# Fitting a minibinder to the strands of exodeoxyribonuclease III

A site built from β-strands poses a double chemical problem: backbone groups need hydrogen-bond partners when water is displaced, and the side chains between them need neighbours of compatible shape and polarity. Here the site belongs to exodeoxyribonuclease III from Pseudomonadota, and the partner is a 65-residue minibinder.

Target sequence: MTNKLAWFERLIEYAQVLIESGHPVVLAGDYNVVPTDNDIYNPRSWRDNALLQPESRECFRRLVDQGWTDALRAMHGDERIYTYWDYLRRHRGKVFGLRIDHLLVSPALVPRLTAAEVDSWVRDLPNTSDHGPTWIEISSGKKSKLAGV

Starting binder: MSDKIRIVLPAEGEGLTPAILYDPEKNELTVKAKKKYIELITEQQKKFKKEYMLGVDVYVKEKKQ

Residues belong to the binder unless marked as the target's. Each trial makes several swaps in the working design, the best so far. All structures and outcomes here are computed, not measured, so real binding may differ.

## The first strand and nearby loops

What happens with L9R, E12Q, Y22F and K32A? L9 rests against target A28 and L103, E12 and Y22 hydrogen-bond to target S129 and G141 respectively, and K32 grazes target Y14. Computed binding goes down sharply, and the binder cannot be placed reliably. A charge in the nonpolar surroundings of L9 is a likely cause.

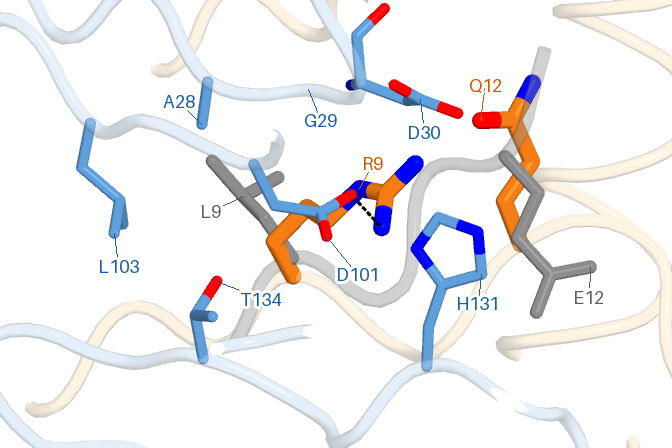
L9R and E12Q near target A28, L103 and H131, with old side chains gray, new ones orange and target residues blue. Throughout, dashed lines are the polar contacts of just the one model drawn; the text follows the consensus of the predictions, so the two can differ.

How do I5A, R6N and E25D fare? I5 touches target I138 and S140, R6 lies on target W135 and pairs with target E137, and E25 pairs with target K142. The variant badly underperforms in silico, with no dependable pose. Shortening two neighbouring side chains may cost both packing and a salt bridge.

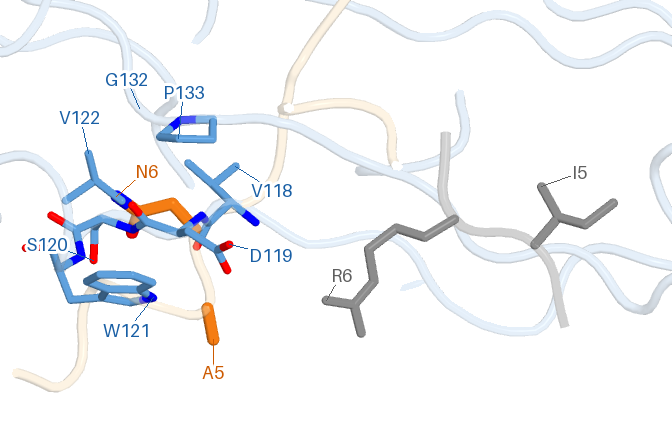
I5A and R6N laid onto the earlier design's pose, with target D119, W121, V122 and P133.

## The second strand and its surroundings

What about T17I and K32L? T17 touches only target W7, and K32 brushes target Y14. The pair is predicted to improve binding and enters the working design. I17 also reaches target L11, L27 and G29 through Y31, while G15 gains a backbone bond to target D30. L32 remains marginal, so isoleucine's fit to this hydrophobic patch probably matters more.

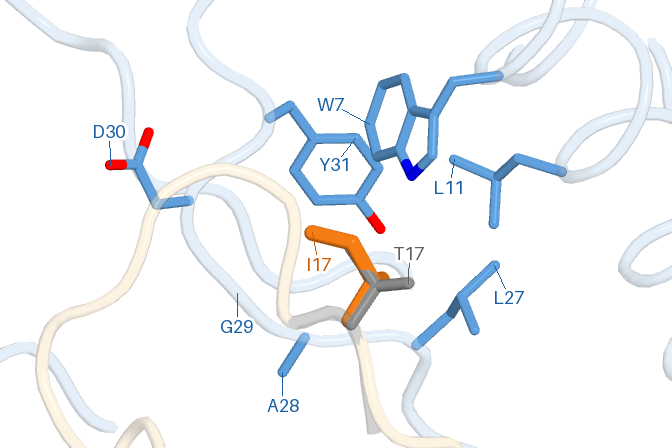
T17I among target W7, L11, L27 and Y31.

What follows from I5M, I7F, L9D and A19L? I5 and I7 meet target I138 and I136, L9 sits by target A28, D101 and L103, and A19 faces target Y14 and L18. These swaps are predicted to impair binding severely, and no clear pose emerges. Aspartate beside target D101 could be repelled, and the larger side chains may crowd the strands.

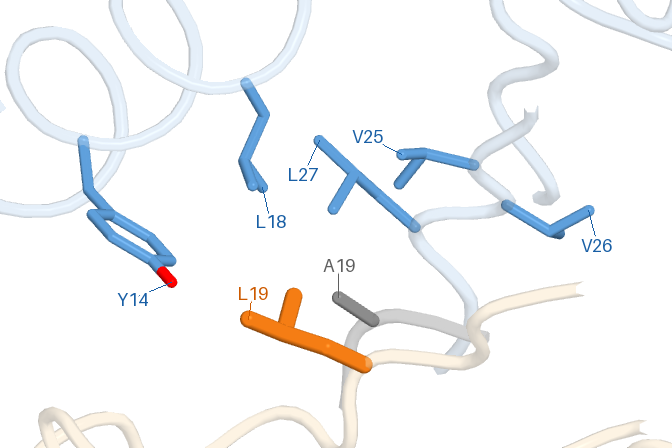
A19L beside target Y14, L18 and L27.

Do P24N and K64M matter? The binder's P24 lightly touches target P24, R112 and G141, while K64 has no lasting contact. Computed binding goes down. N24 hydrogen-bonds to target R112, but K63 leaves target Y14. Proline's rigidity may be worth more to this loop than the new bond.

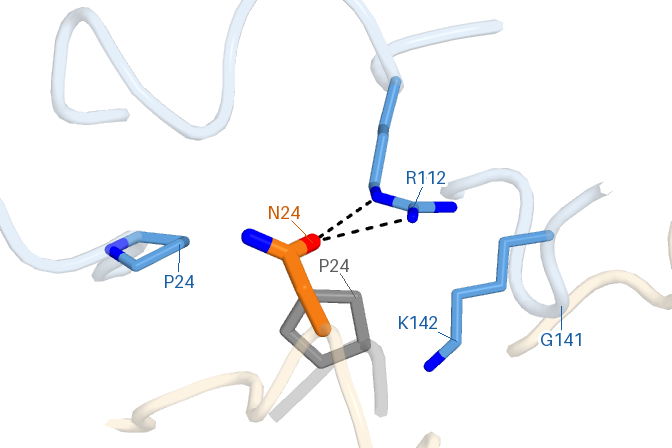
P24N near target P24, R112 and G141.

Where do E12G, Y22F, N27G and L32V lead? Y22 lies against target L109, R112 and I138 and bonds to the backbone of target G141; the other three only skim the target. Computed binding holds level, and the working design stays. F22 loses that bond but keeps its packing and backbone pairing, suggesting that the ring matters more than the hydroxyl.

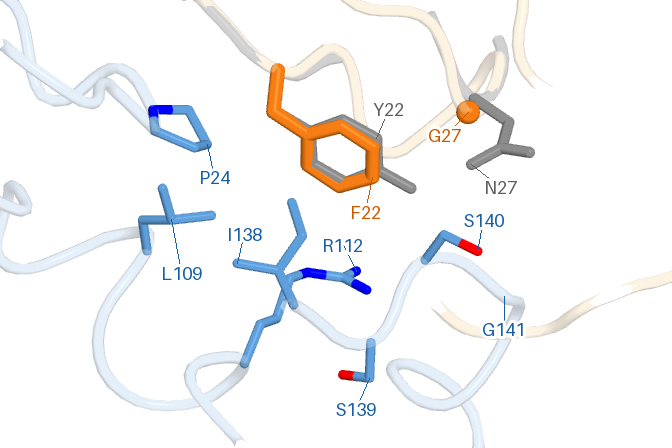
Y22F and N27G with target L109, R112, I138 and G141.

## The loop between the strands

What do E12D and E14Y do? E12 grazes target S129, and E14 hydrogen-bonds to target N32. Predicted binding is essentially unchanged, so neither is kept. D12 bonds to target S129 and Y14 spreads over target K4, W7 and N32, but G15 loses its backbone bond to target D30, perhaps cancelling the gains.

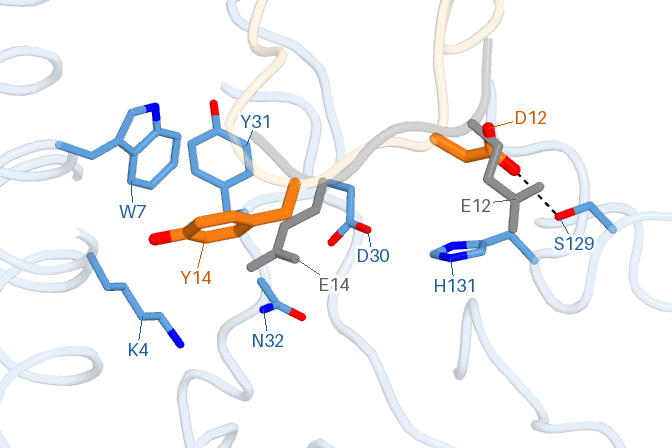
E14Y and E12D near target K4, W7, N32 and S129.

How does the loop respond to P10L, A11S and L16M? P10 and L16 brush the target around A28, and A11 has no stable partner. The set is predicted to diminish binding greatly. L10 reaches target P133 and S11 bonds to target D101, but the binder shifts, and L9 loses its packing against target D101, L103 and T134. The original loop may hold L9 in place.

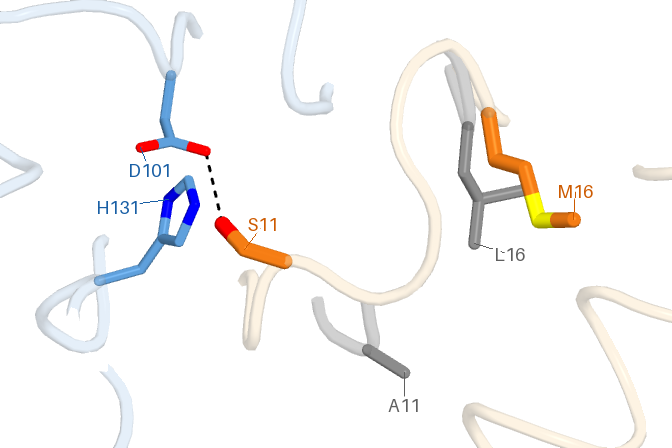
L16M and A11S, shown with target D101 and H131.

And E12P, P18L and F48A? E12 skims target S129, P18 pairs through its backbone with target A28, and F48 now lacks a regular contact. The variant performs about equally in silico and is set aside. L18 keeps the backbone bond, which suggests that this position works mainly through its main chain.

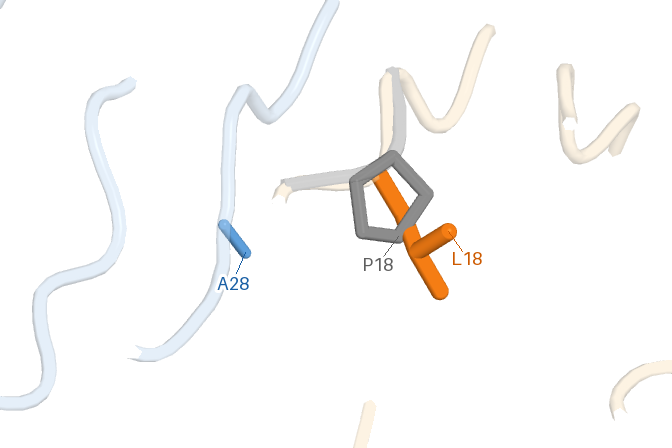
P18L next to target A28.

## Side chains across the sheet

What comes of L16M, I20Y, E39P and K63W? L16 grazes target A28 through D30, I20 shares a backbone bond with target V26, E39 has no steady partner, and K63 touches target Y14. Together they are predicted to boost binding, and all are carried forward. Y20 adds packing against target V26 and A28, while W63 stays on target Y14. Covering nonpolar surface with a ring plausibly helps, though no swap is isolated.

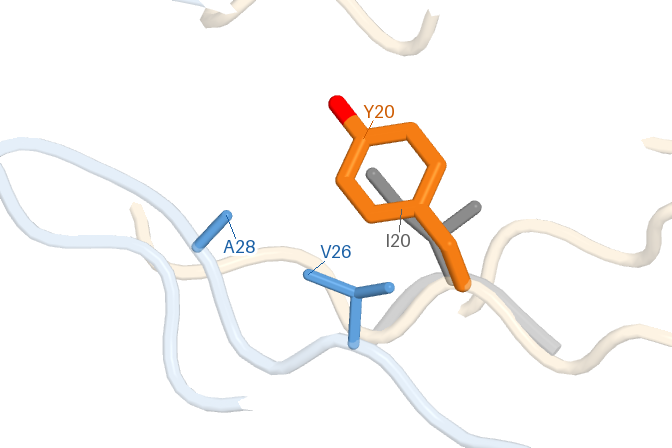
I20Y beside target V26 and A28.

What is the effect of I7Q, Y20F and P24E? I7 packs and pairs with target I136, Y20 covers target V26 and A28, and P24 brushes target R112. Computed binding drops steeply. F20 keeps its contacts and E24 forms a salt bridge with target R112, but Q7 loses target I136, and I5 no longer packs against target I138. A polar residue at position 7 probably loosens the first strand.

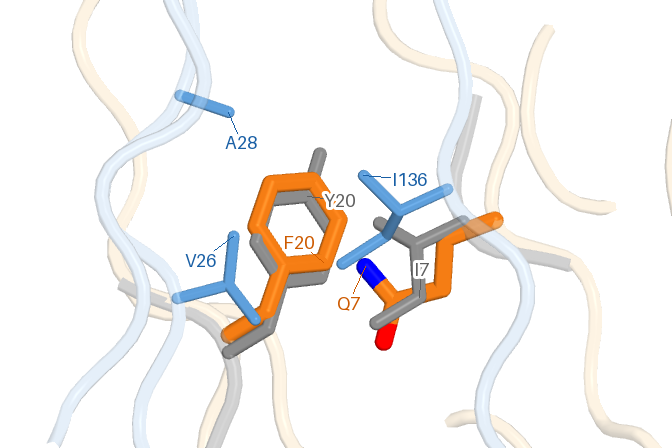
I7Q and Y20F with target V26, A28 and I136.

What if I17T and Y20I restore two starting residues, alongside W63L? I17 occupies the patch around target W7, Y20 covers target V26 and A28, and W63 meets target Y14. This version underperforms in silico. T17 gives up target L27, A28 and D30, and I20 retains just its backbone bond, supporting the idea that packing at these positions drove the earlier gains.

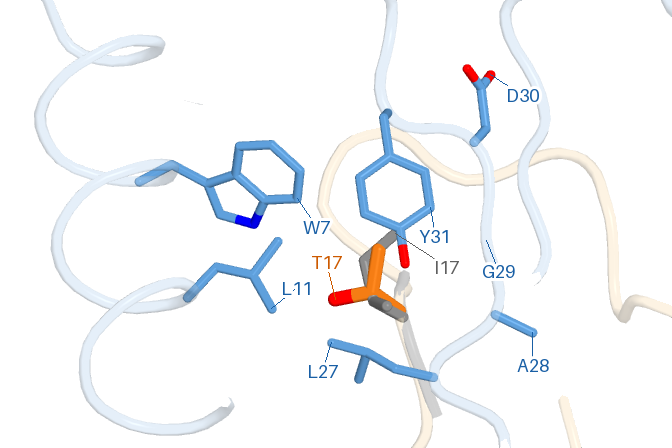
I17T among target W7, L11, L27 and Y31.

How do R6Y, I17M, Y22A and L32S compare? R6 pairs with target E137, I17 sits among target W7, L11 and L27, Y22 touches target R112, I138 and S140, and L32 skims target Y14. They are predicted to impair binding heavily. Y6 trades the salt bridge for a hydrogen bond, M17 misses target L27, and A22 reaches target L109 but forfeits the ring's contacts. These losses may add up.

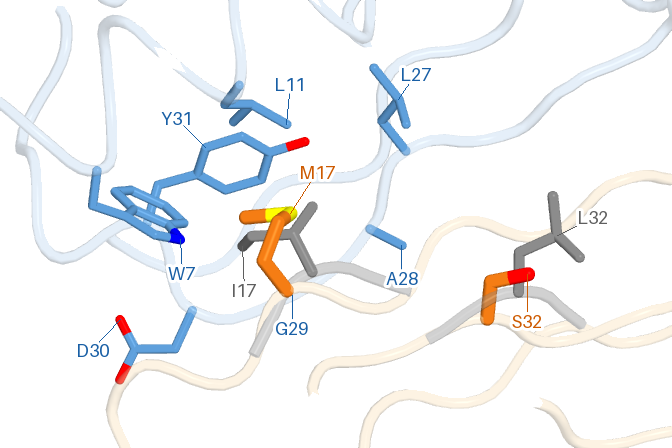
I17M and L32S, shown with target W7, L11 and L27.

What happens under A19D, Y20V, P24N and N27H? A19 lightly touches target L18 and L27, Y20 lies over target V26 and A28, P24 grazes target R112, and N27 bonds to target G141. Computed binding plunges, leaving no trustworthy pose. A carboxylate among nonpolar residues and the missing ring are both plausible causes.

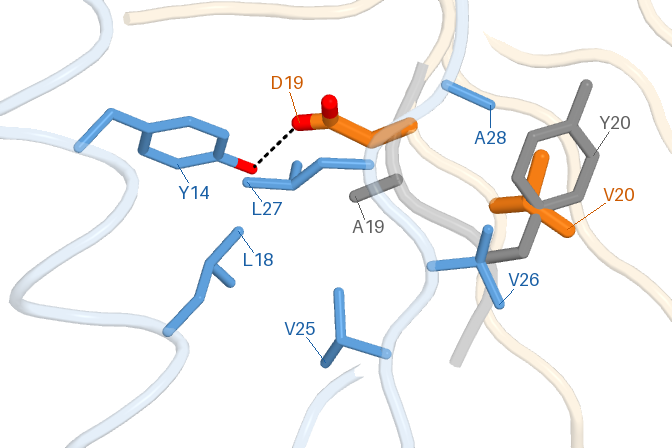
Y20V and A19D near target L18, V26, L27 and A28.

## Strand ends and flanking contacts

Do M1Q, P18L and E25D make a difference? M1 has no lasting contact, P18 pairs with target A28, and E25 forms a salt bridge with target K142. Computed binding goes up, and all three join the working design. L18 keeps the backbone bond, D25 loses the salt bridge, E14 leaves target N32, and G15 bonds differently to target D30. These contacts do not explain the gain.

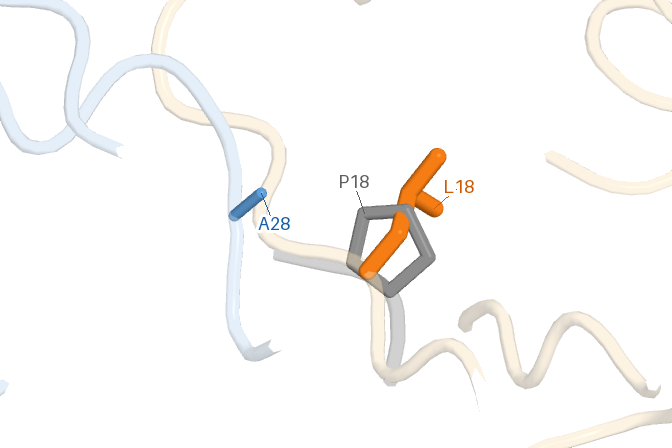
P18L alongside target A28.

What about D3E, I17P and W63V? D3 bonds through its backbone to target S140 and touches target K143, I17 fills its patch, and W63 now rests on target L27. The trio is predicted to diminish binding. E3 loses target K143, V63 meets target Y14, and P17 keeps most of the packing. However, G15 and M16 lose their bonds to target D30, so proline may distort the adjoining loop.

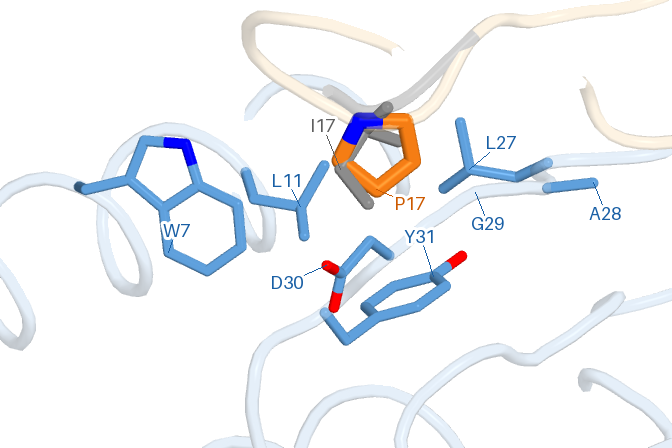
I17P with target W7, L11, D30 and Y31.

How do G15A and A19E play out? The G15 backbone bonds to target D30, and A19 skims target L18, V26 and L27. In silico, the pair underperforms. E19 hydrogen-bonds to target Y14 and presses against target L18 and L27, but A15 loses its bond and W63 leaves target L27. Partly burying a charge, or restricting a flexible glycine, could outweigh the added contacts.

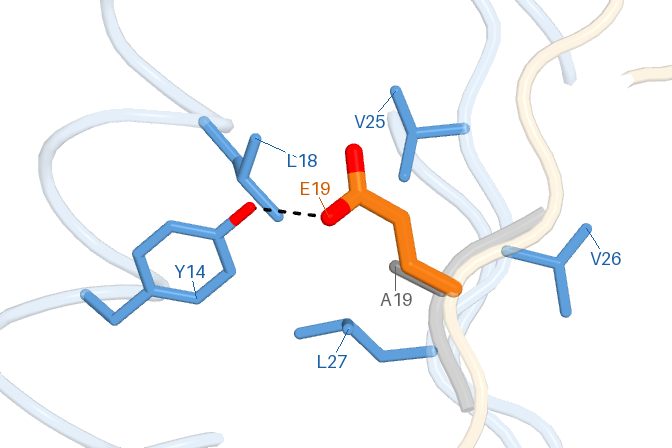
A19E beside target Y14, L18 and L27.

What results from D3H, L9T, A19M and Y22Q? D3 pairs with target S140, L9 nestles against target A28, L103 and T134, A19 brushes target L18, and Y22 lies on target R112 and I138. Computed binding falls a long way, with no reliable placement. Replacing both the leucine and the aromatic ring with polar groups probably removes important packing.

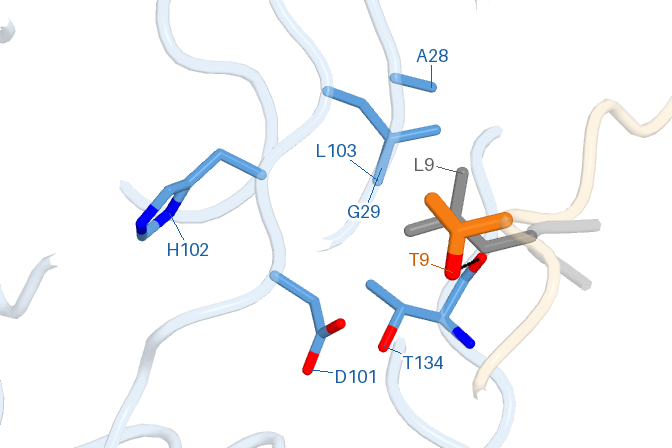
L9T among target A28, G29, L103 and T134.

## The whole interface

The best design carries M1Q, L16M, T17I, P18L, I20Y, E25D, K32L, E39P and K63W. It far outperforms the start in silico, and its interface is predicted with confidence.

Final binder: QSDKIRIVLPAEGEGMILAYLYDPDKNELTVLAKKKYIPLITEQQKKFKKEYMLGVDVYVKEWKQ

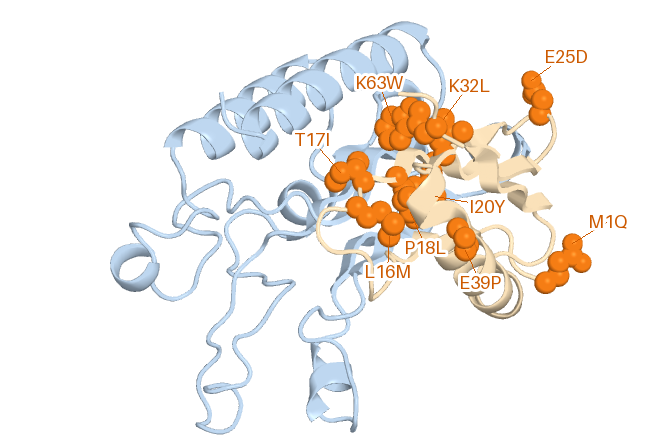
The final complex, with the target pale blue, the binder pale orange and side chains that differ from the start as orange spheres.

The predictions favor two strands paired with the target's backbone: positions 3, 5, 7 and 9 run along target S140 to T134, and positions 16, 18, 20 and 22 along target D30 to P24. Because swaps come in groups, the side-chain preferences are inferences. They point to aliphatic residues at 5, 7 and 9, arginine at 6 for target W135 and E137, and isoleucine at 17 for the patch around target W7, L11 and L27. Aromatic rings appear to suit 20 and 22, with alanine at 19, glycine at 15 and proline at 10 and 24.

The predictions argue against polar or charged residues at 7 and 9, bulk or charge at 19, proline at 17, and removing the rings at 20 and 22. They favor preserving backbone pairing and nonpolar packing over adding a hydrogen bond or salt bridge at the rim.